The binder covers a patch of the bacterial putative septation protein SpoVG where strands and loops meet the start of a helix, a surface mixing hydrophobic side chains, charged groups and exposed backbone.

The target sequence: MEITEIRIHLRNEERLKAFATVTFDNTFVVHNMKIVNGNKGLIVCMPSRKIKDGTYKDIAHPITNEFRSKLENAVIKEYEKALKEQGSSAAAQKK

The starting binder, a nanobody: QVQLVESGGGLVQVGGSLRLSCVVSGSIYYPSRMGWYRQAPGKRREMVADIYYDYLANYAGSVKGRFTISRDNAKKTSYLQMNNVKPEDTGVYYCRLLYYDDYWGQGTQVTVSS

Here is the predicted structure of the unmutated complex.
Amino acid sequence: MEITEIRIHLRNEERLKAFATVTFDNTFVVHNMKIVNGNKGLIVCMPSRKIKDGTYKDIAHPITNEFRSKLENAVIKEYEKALKEQGSSAAAQKK
Amino acid sequence: QVQLVESGGGLVQVGGSLRLSCVVSGSIYYPSRMGWYRQAPGKRREMVADIYYDYLANYAGSVKGRFTISRDNAKKTSYLQMNNVKPEDTGVYYCRLLYYDDYWGQGTQVTVSS
Repeated sequence: MEITEIRIHLRNEERLKAFATVTFDNTFVVHNMKIVNGNKGLIVCMPSRKIKDGTYKDIAHPITNEFRSKLENAVIKEYEKALKEQGSSAAAQKK
Repeated sequence: QVQLVESGGGLVQVGGSLRLSCVVSGSIYYPSRMGWYRQAPGKRREMVADIYYDYLANYAGSVKGRFTISRDNAKKTSYLQMNNVKPEDTGVYYCRLLYYDDYWGQGTQVTVSS
């Protein structure tokens, strides 16, 4: 399974840094991943929904450590790129 | 398969402190939520605390300011620090993991004595 596109939507808040939309194999998209400043650095949060007892369950997520790391590293790398482009007038560098 | 094992329960005096641990075993990685629930004799099981990833914690009103939930994702462990315990905190404490399925531990008894 290949990560084929990552779109970053910056929020630049203290905790919530950005949303991410990730496309796999050019065929499947997952929306509403989040880049969050956790207590030990940046983390990538999976989309979730509230269930009947008031808790939240991830609705899309990796099931292996290898893919979780690949996904997180790729999303964070794309976030850092987007942050740099914002600082250098990202609108002028827009694809 | 996923299993949850609680530890750290026991007898504690009113006003005392106790730290519960829940170790998750099996092939899981980075669940979004881990929680602690408790059940007193003759009562329904109730939420005590939960934590979203490592940063957003929620507490029952009855324990807010006294209990602290935390987690160590590298150790696959959730902790419940119980401070200034009261008699109404007596019960069986269960950890919960909402991942593929809804997983519960077998529980650890906490008994608050005067």

All structures and binding outcomes here are computed predictions, and none comes from an assay. Numbering is sequential along each chain and follows no antibody scheme. Replacements are always in the binder, and their contact partners are always in the target. Each trial is compared with the reference, the best design so far, which is initially the starting binder.

Do Y53P, L98Y, Y99H and Y100N do anything to predicted binding? In CDR2, Tyr53 rests on target Ile43 and Cys45 and hydrogen-bonds to the Met46 backbone. In CDR3, Leu98 meets Ile51 and Lys57, Tyr99 meets His61, and Tyr100 touches His61, Ile63 and Lys57.

Result: Yes, they greatly weaken it in the model, and no reliable pose emerges. Losing three tyrosines may remove too much contact surface.

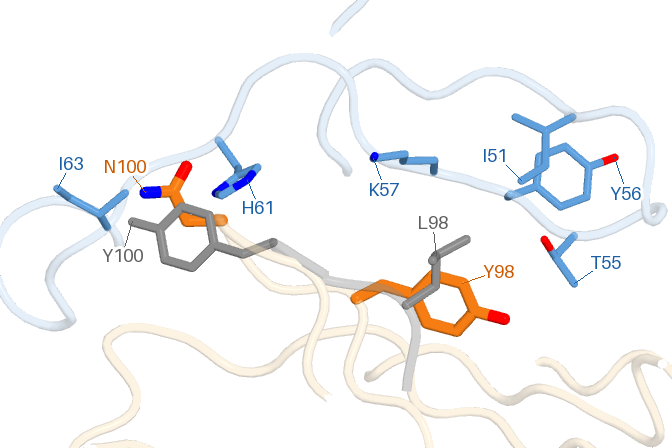
Y100N and L98Y near target Ile51, Lys57 and His61, with old side chains gray, new ones orange and target residues blue. In every panel, a dashed line is a polar contact in that particular model; a bond that most other predictions lack is treated as absent in the text.

With Y30P, D54E and Y100L, would predicted binding remain the same? Tyr30 in CDR1 leans on target Arg68, Asp54 in CDR2 hydrogen-bonds with Asn39, and Tyr100 lies against His61 and Ile63.

Result: No, it would decrease, and the pose becomes uncertain. Proline may distort CDR1, though no replacement is tested alone.

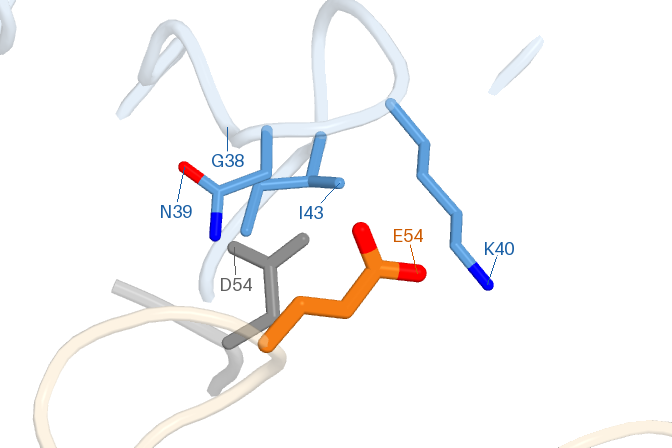
D54E near target Asn39 and Lys40.

After S27H, Y29M and Y100Q, how well does this binder bind? Ser27 has no lasting partner, Tyr29 touches target Asn65, and Tyr100 covers His61 and Ile63.

Result: Probably less well than before, with no dependable pose computed. Flexible side chains may substitute poorly for flat rings here.

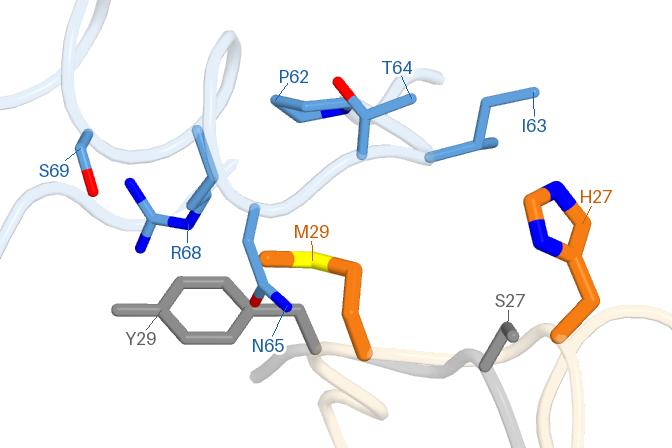
Y29M and S27H near target Ile63, Asn65 and Arg68.

Can I order Y29F, Y53G and L98G without worrying about losing binding? Tyr29 meets target Asn65, Tyr53 meets Ile43, Cys45 and Met46, and Leu98 meets Ile51 and Lys57.

Result: No, predicted binding drops sharply, and the binder cannot be placed reliably. The glycines probably uncover hydrophobic surface and loosen both loops.

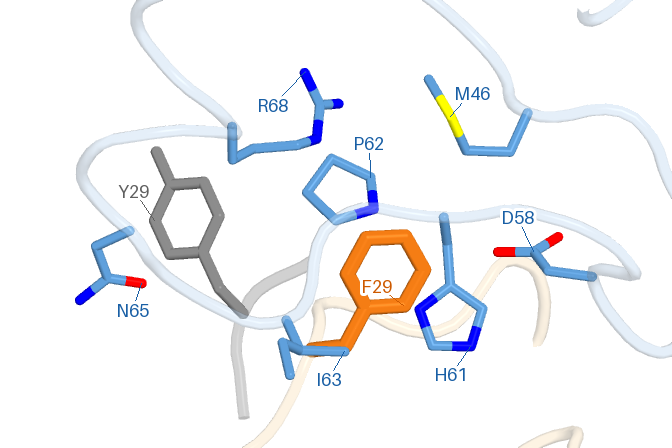
Y29F near target Ile63 and Asn65, with the variant laid onto the earlier pose.

Do Y30F, D54E and Y55S change predicted binding? Tyr30 touches target Arg68, Asp54 bonds with Asn39, and Tyr55 lies across Arg15, Val36 and Ile43.

Result: Yes, the model has them strengthening it, and this becomes the reference. The pose shifts: Phe30 spreads over target Ile63, Thr64, Asn65 and Arg68, Glu54 only grazes Lys40, and Ser55 hydrogen-bonds through its backbone to Asn39. Binder Tyr52 takes over Tyr53's bond to the Met46 backbone and gains another to Asp58. A smaller residue at 55 may let CDR2 settle differently, though the credit cannot be divided.

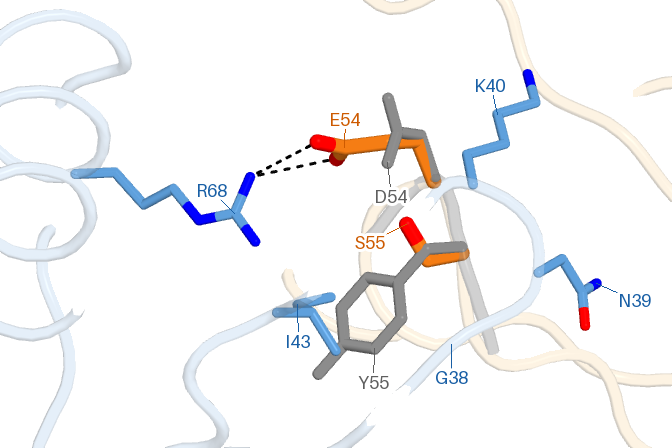
Y55S and D54E near target Asn39, Lys40 and Ile43, with the old binder laid onto the new pose.

If Y29F, F30P and L56Y were the only differences from the reference, would predicted binding hold? Tyr29 now touches target Ile63, Phe30 spans Ile63 to Asn65 plus Arg68, and Leu56 sits on Val36 and Ile43.

Result: No, it would fall steeply, leaving the pose unresolved. Proline at 30 again accompanies a loss, plausibly because it cannot cover the helix as an aromatic ring does.

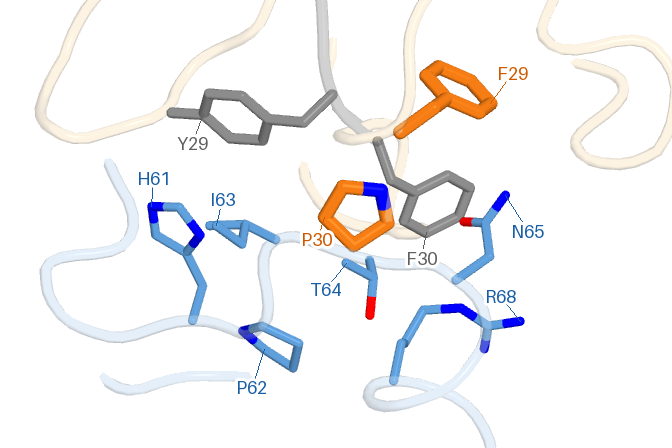
F30P and Y29F near target Ile63, Asn65 and Arg68.

How well does the binder bind after Y52N, E54D and S55D? Tyr52 rests on target Cys45 and hydrogen-bonds to Asp58 and the Met46 backbone, Glu54 brushes Lys40, and Ser55 bonds with Asn39.

Result: Probably far less well, and the model finds no convincing pose. Asparagine is likely too short to reproduce Tyr52's bonds.

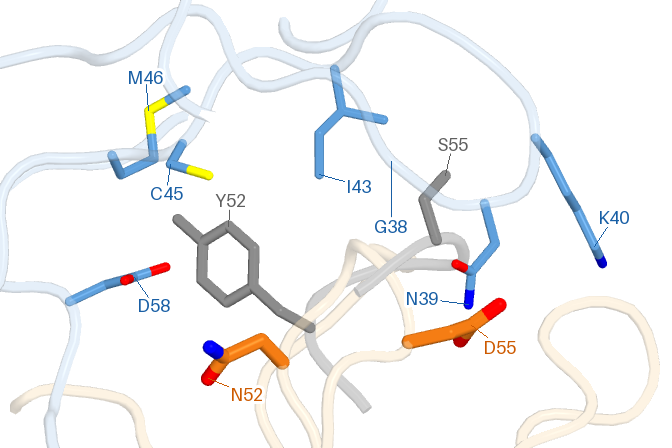
Y52N and S55D near target Asn39, Cys45, Met46 and Asp58.

Can I order R33I, Y53W and Y100Q and expect to keep binding? Arg33 hydrogen-bonds to the target's Tyr56 backbone, Tyr53 now leans on Arg68, and Tyr100's backbone bonds to Lys57.

Result: No, a large drop is predicted, with no trustworthy pose. Isoleucine's side chain cannot hydrogen-bond, and tryptophan may crowd the helix.

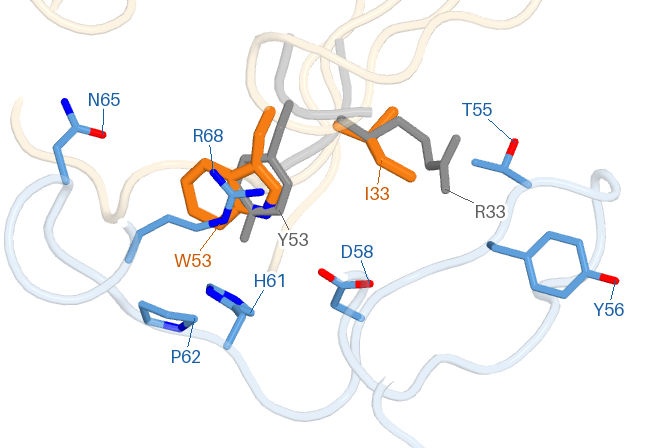
Y53W and R33I near target Tyr56 and Arg68.

Do Y52K, Y53D and L56Y affect predicted binding? Tyr52 engages target Cys45, Met46 and Asp58, Tyr53 touches Arg68, and Leu56 covers Val36 and Ile43.

Result: Yes, they weaken it severely in the model, and the pose is in doubt. Although the new charges complement Asp58 and Arg68, they probably cannot replace rings beside a hydrophobic strand.

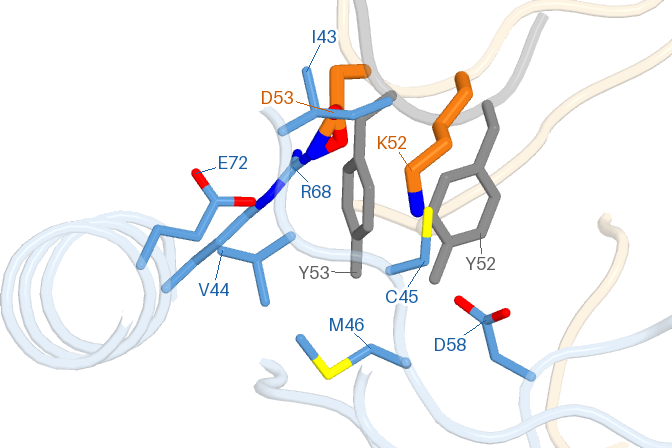
Y52K and Y53D near target Ile43, Cys45, Asp58 and Arg68.

With Y29Q, F30Y, S32N and L56I, would predicted binding stay the same? Tyr29 touches target Ile63, Phe30 covers the start of the helix, Ser32 hydrogen-bonds to Asp58, and Leu56 meets Val36 and Ile43.

Result: No, it would increase greatly, making this the reference. Gln29 only skims target Ile63 and Thr64, Tyr30 lies on Thr64, Asn65 and Arg68, Asn32 keeps the Asp58 bond, and Ile56 rests on Ile43, which binder Tyr52 now also reaches. The fit around Ile43 may be snugger, but the contacts hardly explain so large a gain.

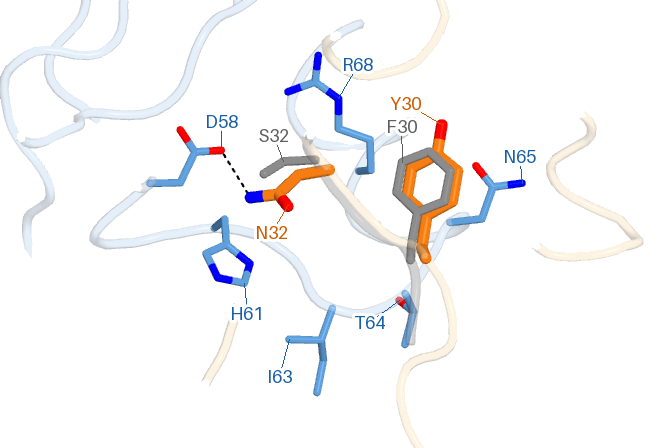
F30Y and S32N near target Asp58, Thr64, Asn65 and Arg68.

After Y52W, A57V and Y100R, how well does this binder bind? Tyr52 engages target Ile43, Cys45, Met46 and Asp58, Ala57 brushes Asn39, and Tyr100's backbone bonds to Lys57.

Result: Probably much less well, as the model settles on no pose. Tryptophan is aromatic but lacks tyrosine's hydroxyl and may be too wide.

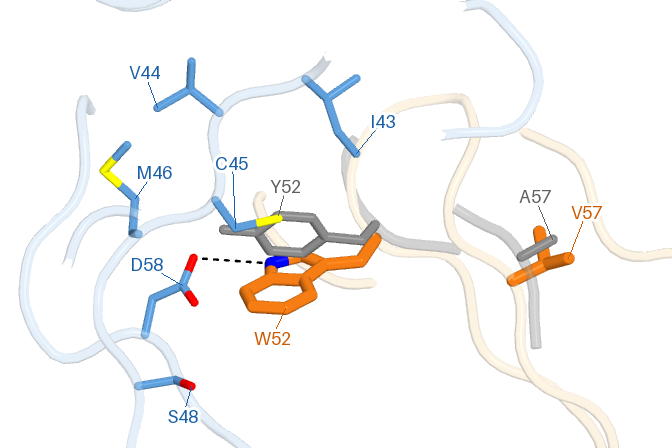
Y52W and A57V near target Ile43, Cys45, Met46 and Asp58.

Can I order Y30I, Y52R and S55R without risking binding? Tyr30 lies on target Thr64, Asn65 and Arg68, Tyr52 sits between Ile43 and Asp58, and Ser55 touches Asn39 and Ile43.

Result: No, predicted binding falls a long way, and the placement is unreliable. Long, charged arginines likely suit the Ile43 surface poorly.

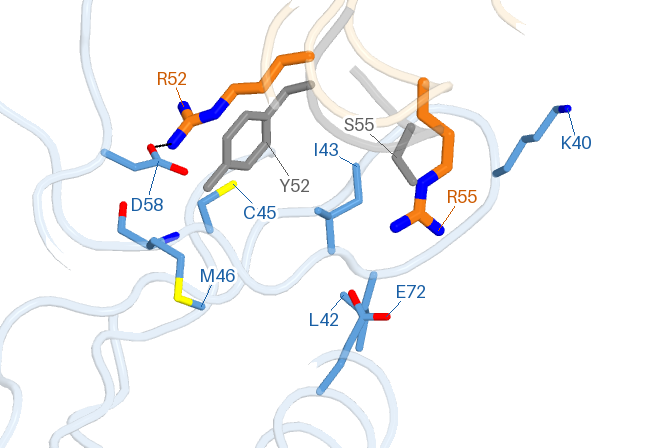
Y52R and S55R near target Lys40, Ile43 and Asp58.

Do Q29R, R96M and Y99V do anything to predicted binding? Gln29 skims target Ile63 and Thr64, Arg96 forms a salt bridge with Asp53, and Tyr99 leans on His61.

Result: Yes, they weaken it heavily in the model, with no clear pose. Methionine cannot form the salt bridge, and valine may fall short of His61.

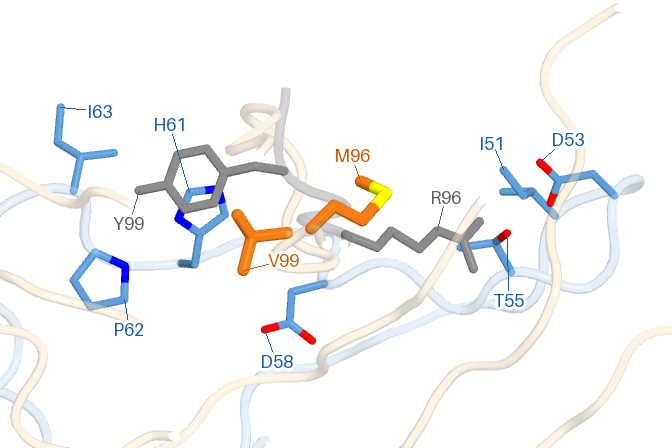
Y99V and R96M near target Asp53 and His61.

Would predicted binding remain the same with D50H, L98Q and Y99W? Asp50 grazes target Thr55, Leu98 lies on Ile51 and Lys57, and Tyr99 touches His61.

Result: No, it would decrease. His50 finds no steady partner, Gln98 hydrogen-bonds to the target's Tyr56 backbone, and Trp99 bonds with His61 and the Ile63 backbone. These new bonds may not repay the lost hydrophobic cover on Ile51.

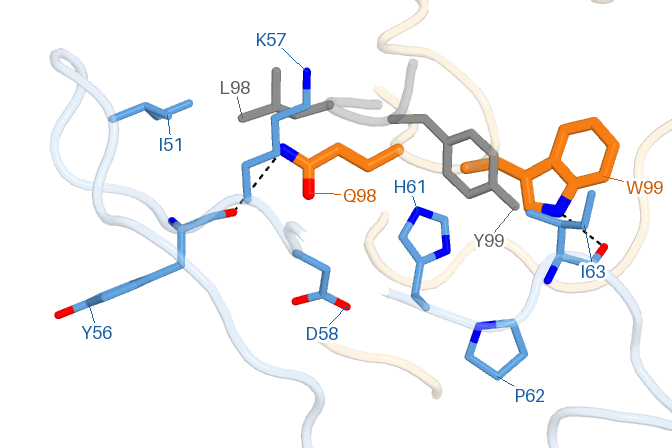
L98Q and Y99W near target Ile51, Tyr56, His61 and Ile63.

How well does the binder bind after Y52Q, Y53F and Y99R? Tyr52 engages target Ile43, Cys45, Met46 and Asp58, Tyr53 touches Ile43 and Arg68, and Tyr99 meets His61.

Result: Probably far less well, by the model's estimate. Gln52 retains Cys45 and the Asp58 bond but loses Ile43 and Met46, Phe53 trades Arg68 for Val44, and Arg99 makes only glancing contact. Bonding to Asp58 seems to be just part of Tyr52's contribution.

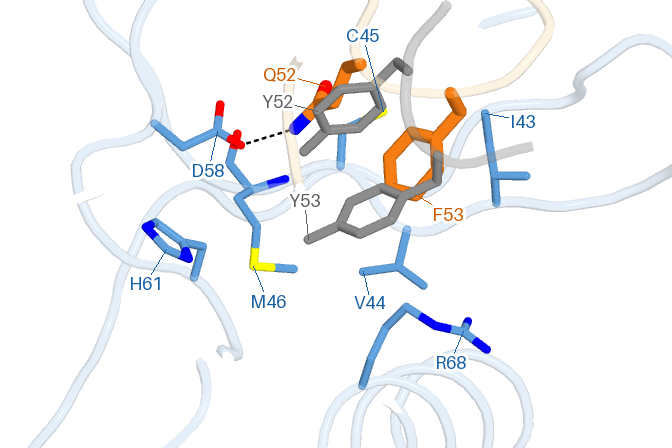
Y52Q and Y53F near target Ile43, Val44, Met46 and Asp58.

Can I order R33V, A57V, R96A and L98V without worrying about binding? Arg33 brushes target Thr55 and Tyr56, Ala57 grazes Asn39, Arg96 pairs with Asp53, and Leu98 covers Ile51 and Lys57.

Result: No, a steep drop is expected, and no firm pose appears. The shorter residues at 96 and 98 probably cannot reach Asp53 and Ile51.

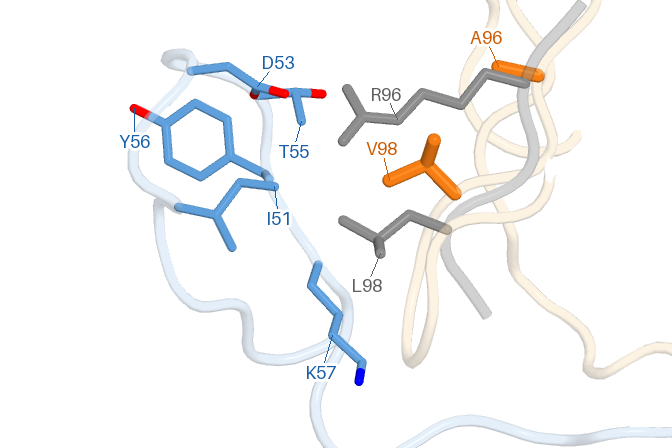
L98V and R96A near target Ile51, Asp53 and Lys57, with the variant laid onto the earlier pose.

Do R96L, L98W, Y99R and Y100E alter predicted binding? Arg96 pairs with target Asp53, Leu98 meets Ile51 and Lys57, Tyr99 touches His61, and Tyr100's backbone bonds to Lys57.

Result: Yes, they greatly weaken it in the model, and the pose is indeterminate. Losing the salt bridge while reshaping CDR3 likely spoils the fit.

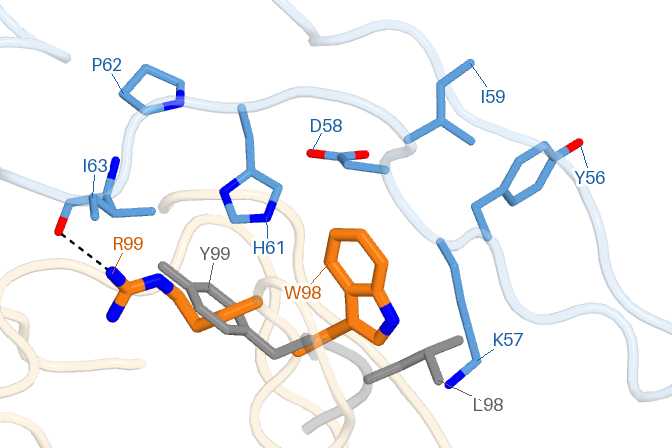
L98W and Y99R near target Lys57, Asp58 and His61.

The best design overall comes from the tenth trial. It carries Y29Q, S32N, D54E, Y55S and L56I, with position 30 back at tyrosine, and is predicted to bind far better than the start, through a confidently modelled interface.

Its sequence: QVQLVESGGGLVQVGGSLRLSCVVSGSIQYPNRMGWYRQAPGKRREMVADIYYESIANYAGSVKGRFTISRDNAKKTSYLQMNNVKPEDTGVYYCRLLYYDDYWGQGTQVTVSS

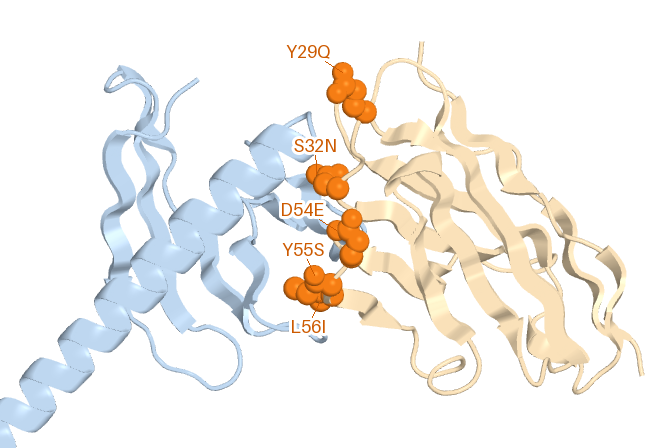
The final complex, with the target pale blue, the binder pale orange and side chains that differ from the start as orange spheres.

What does this target want from a binder? Since replacements always come in groups, each preference is an inference. The predictions favor tyrosine at binder position 52, covering target Ile43 and Cys45 while bonding to Asp58 and the Met46 backbone. They favor aromatic rings at 30 and 53 against Arg68, asparagine at 32 for Asp58, a small serine at 55 beside Asn39, and an aliphatic residue at 56 on Ile43. In CDR3 they favor keeping Arg96 for Asp53, Leu98 for Ile51, Tyr99 for His61 and Tyr100 beside Lys57. They disfavor proline at 30, proline or glycine at 53, charges at 52 or 55, and trading hydrophobic cover for extra hydrogen bonds.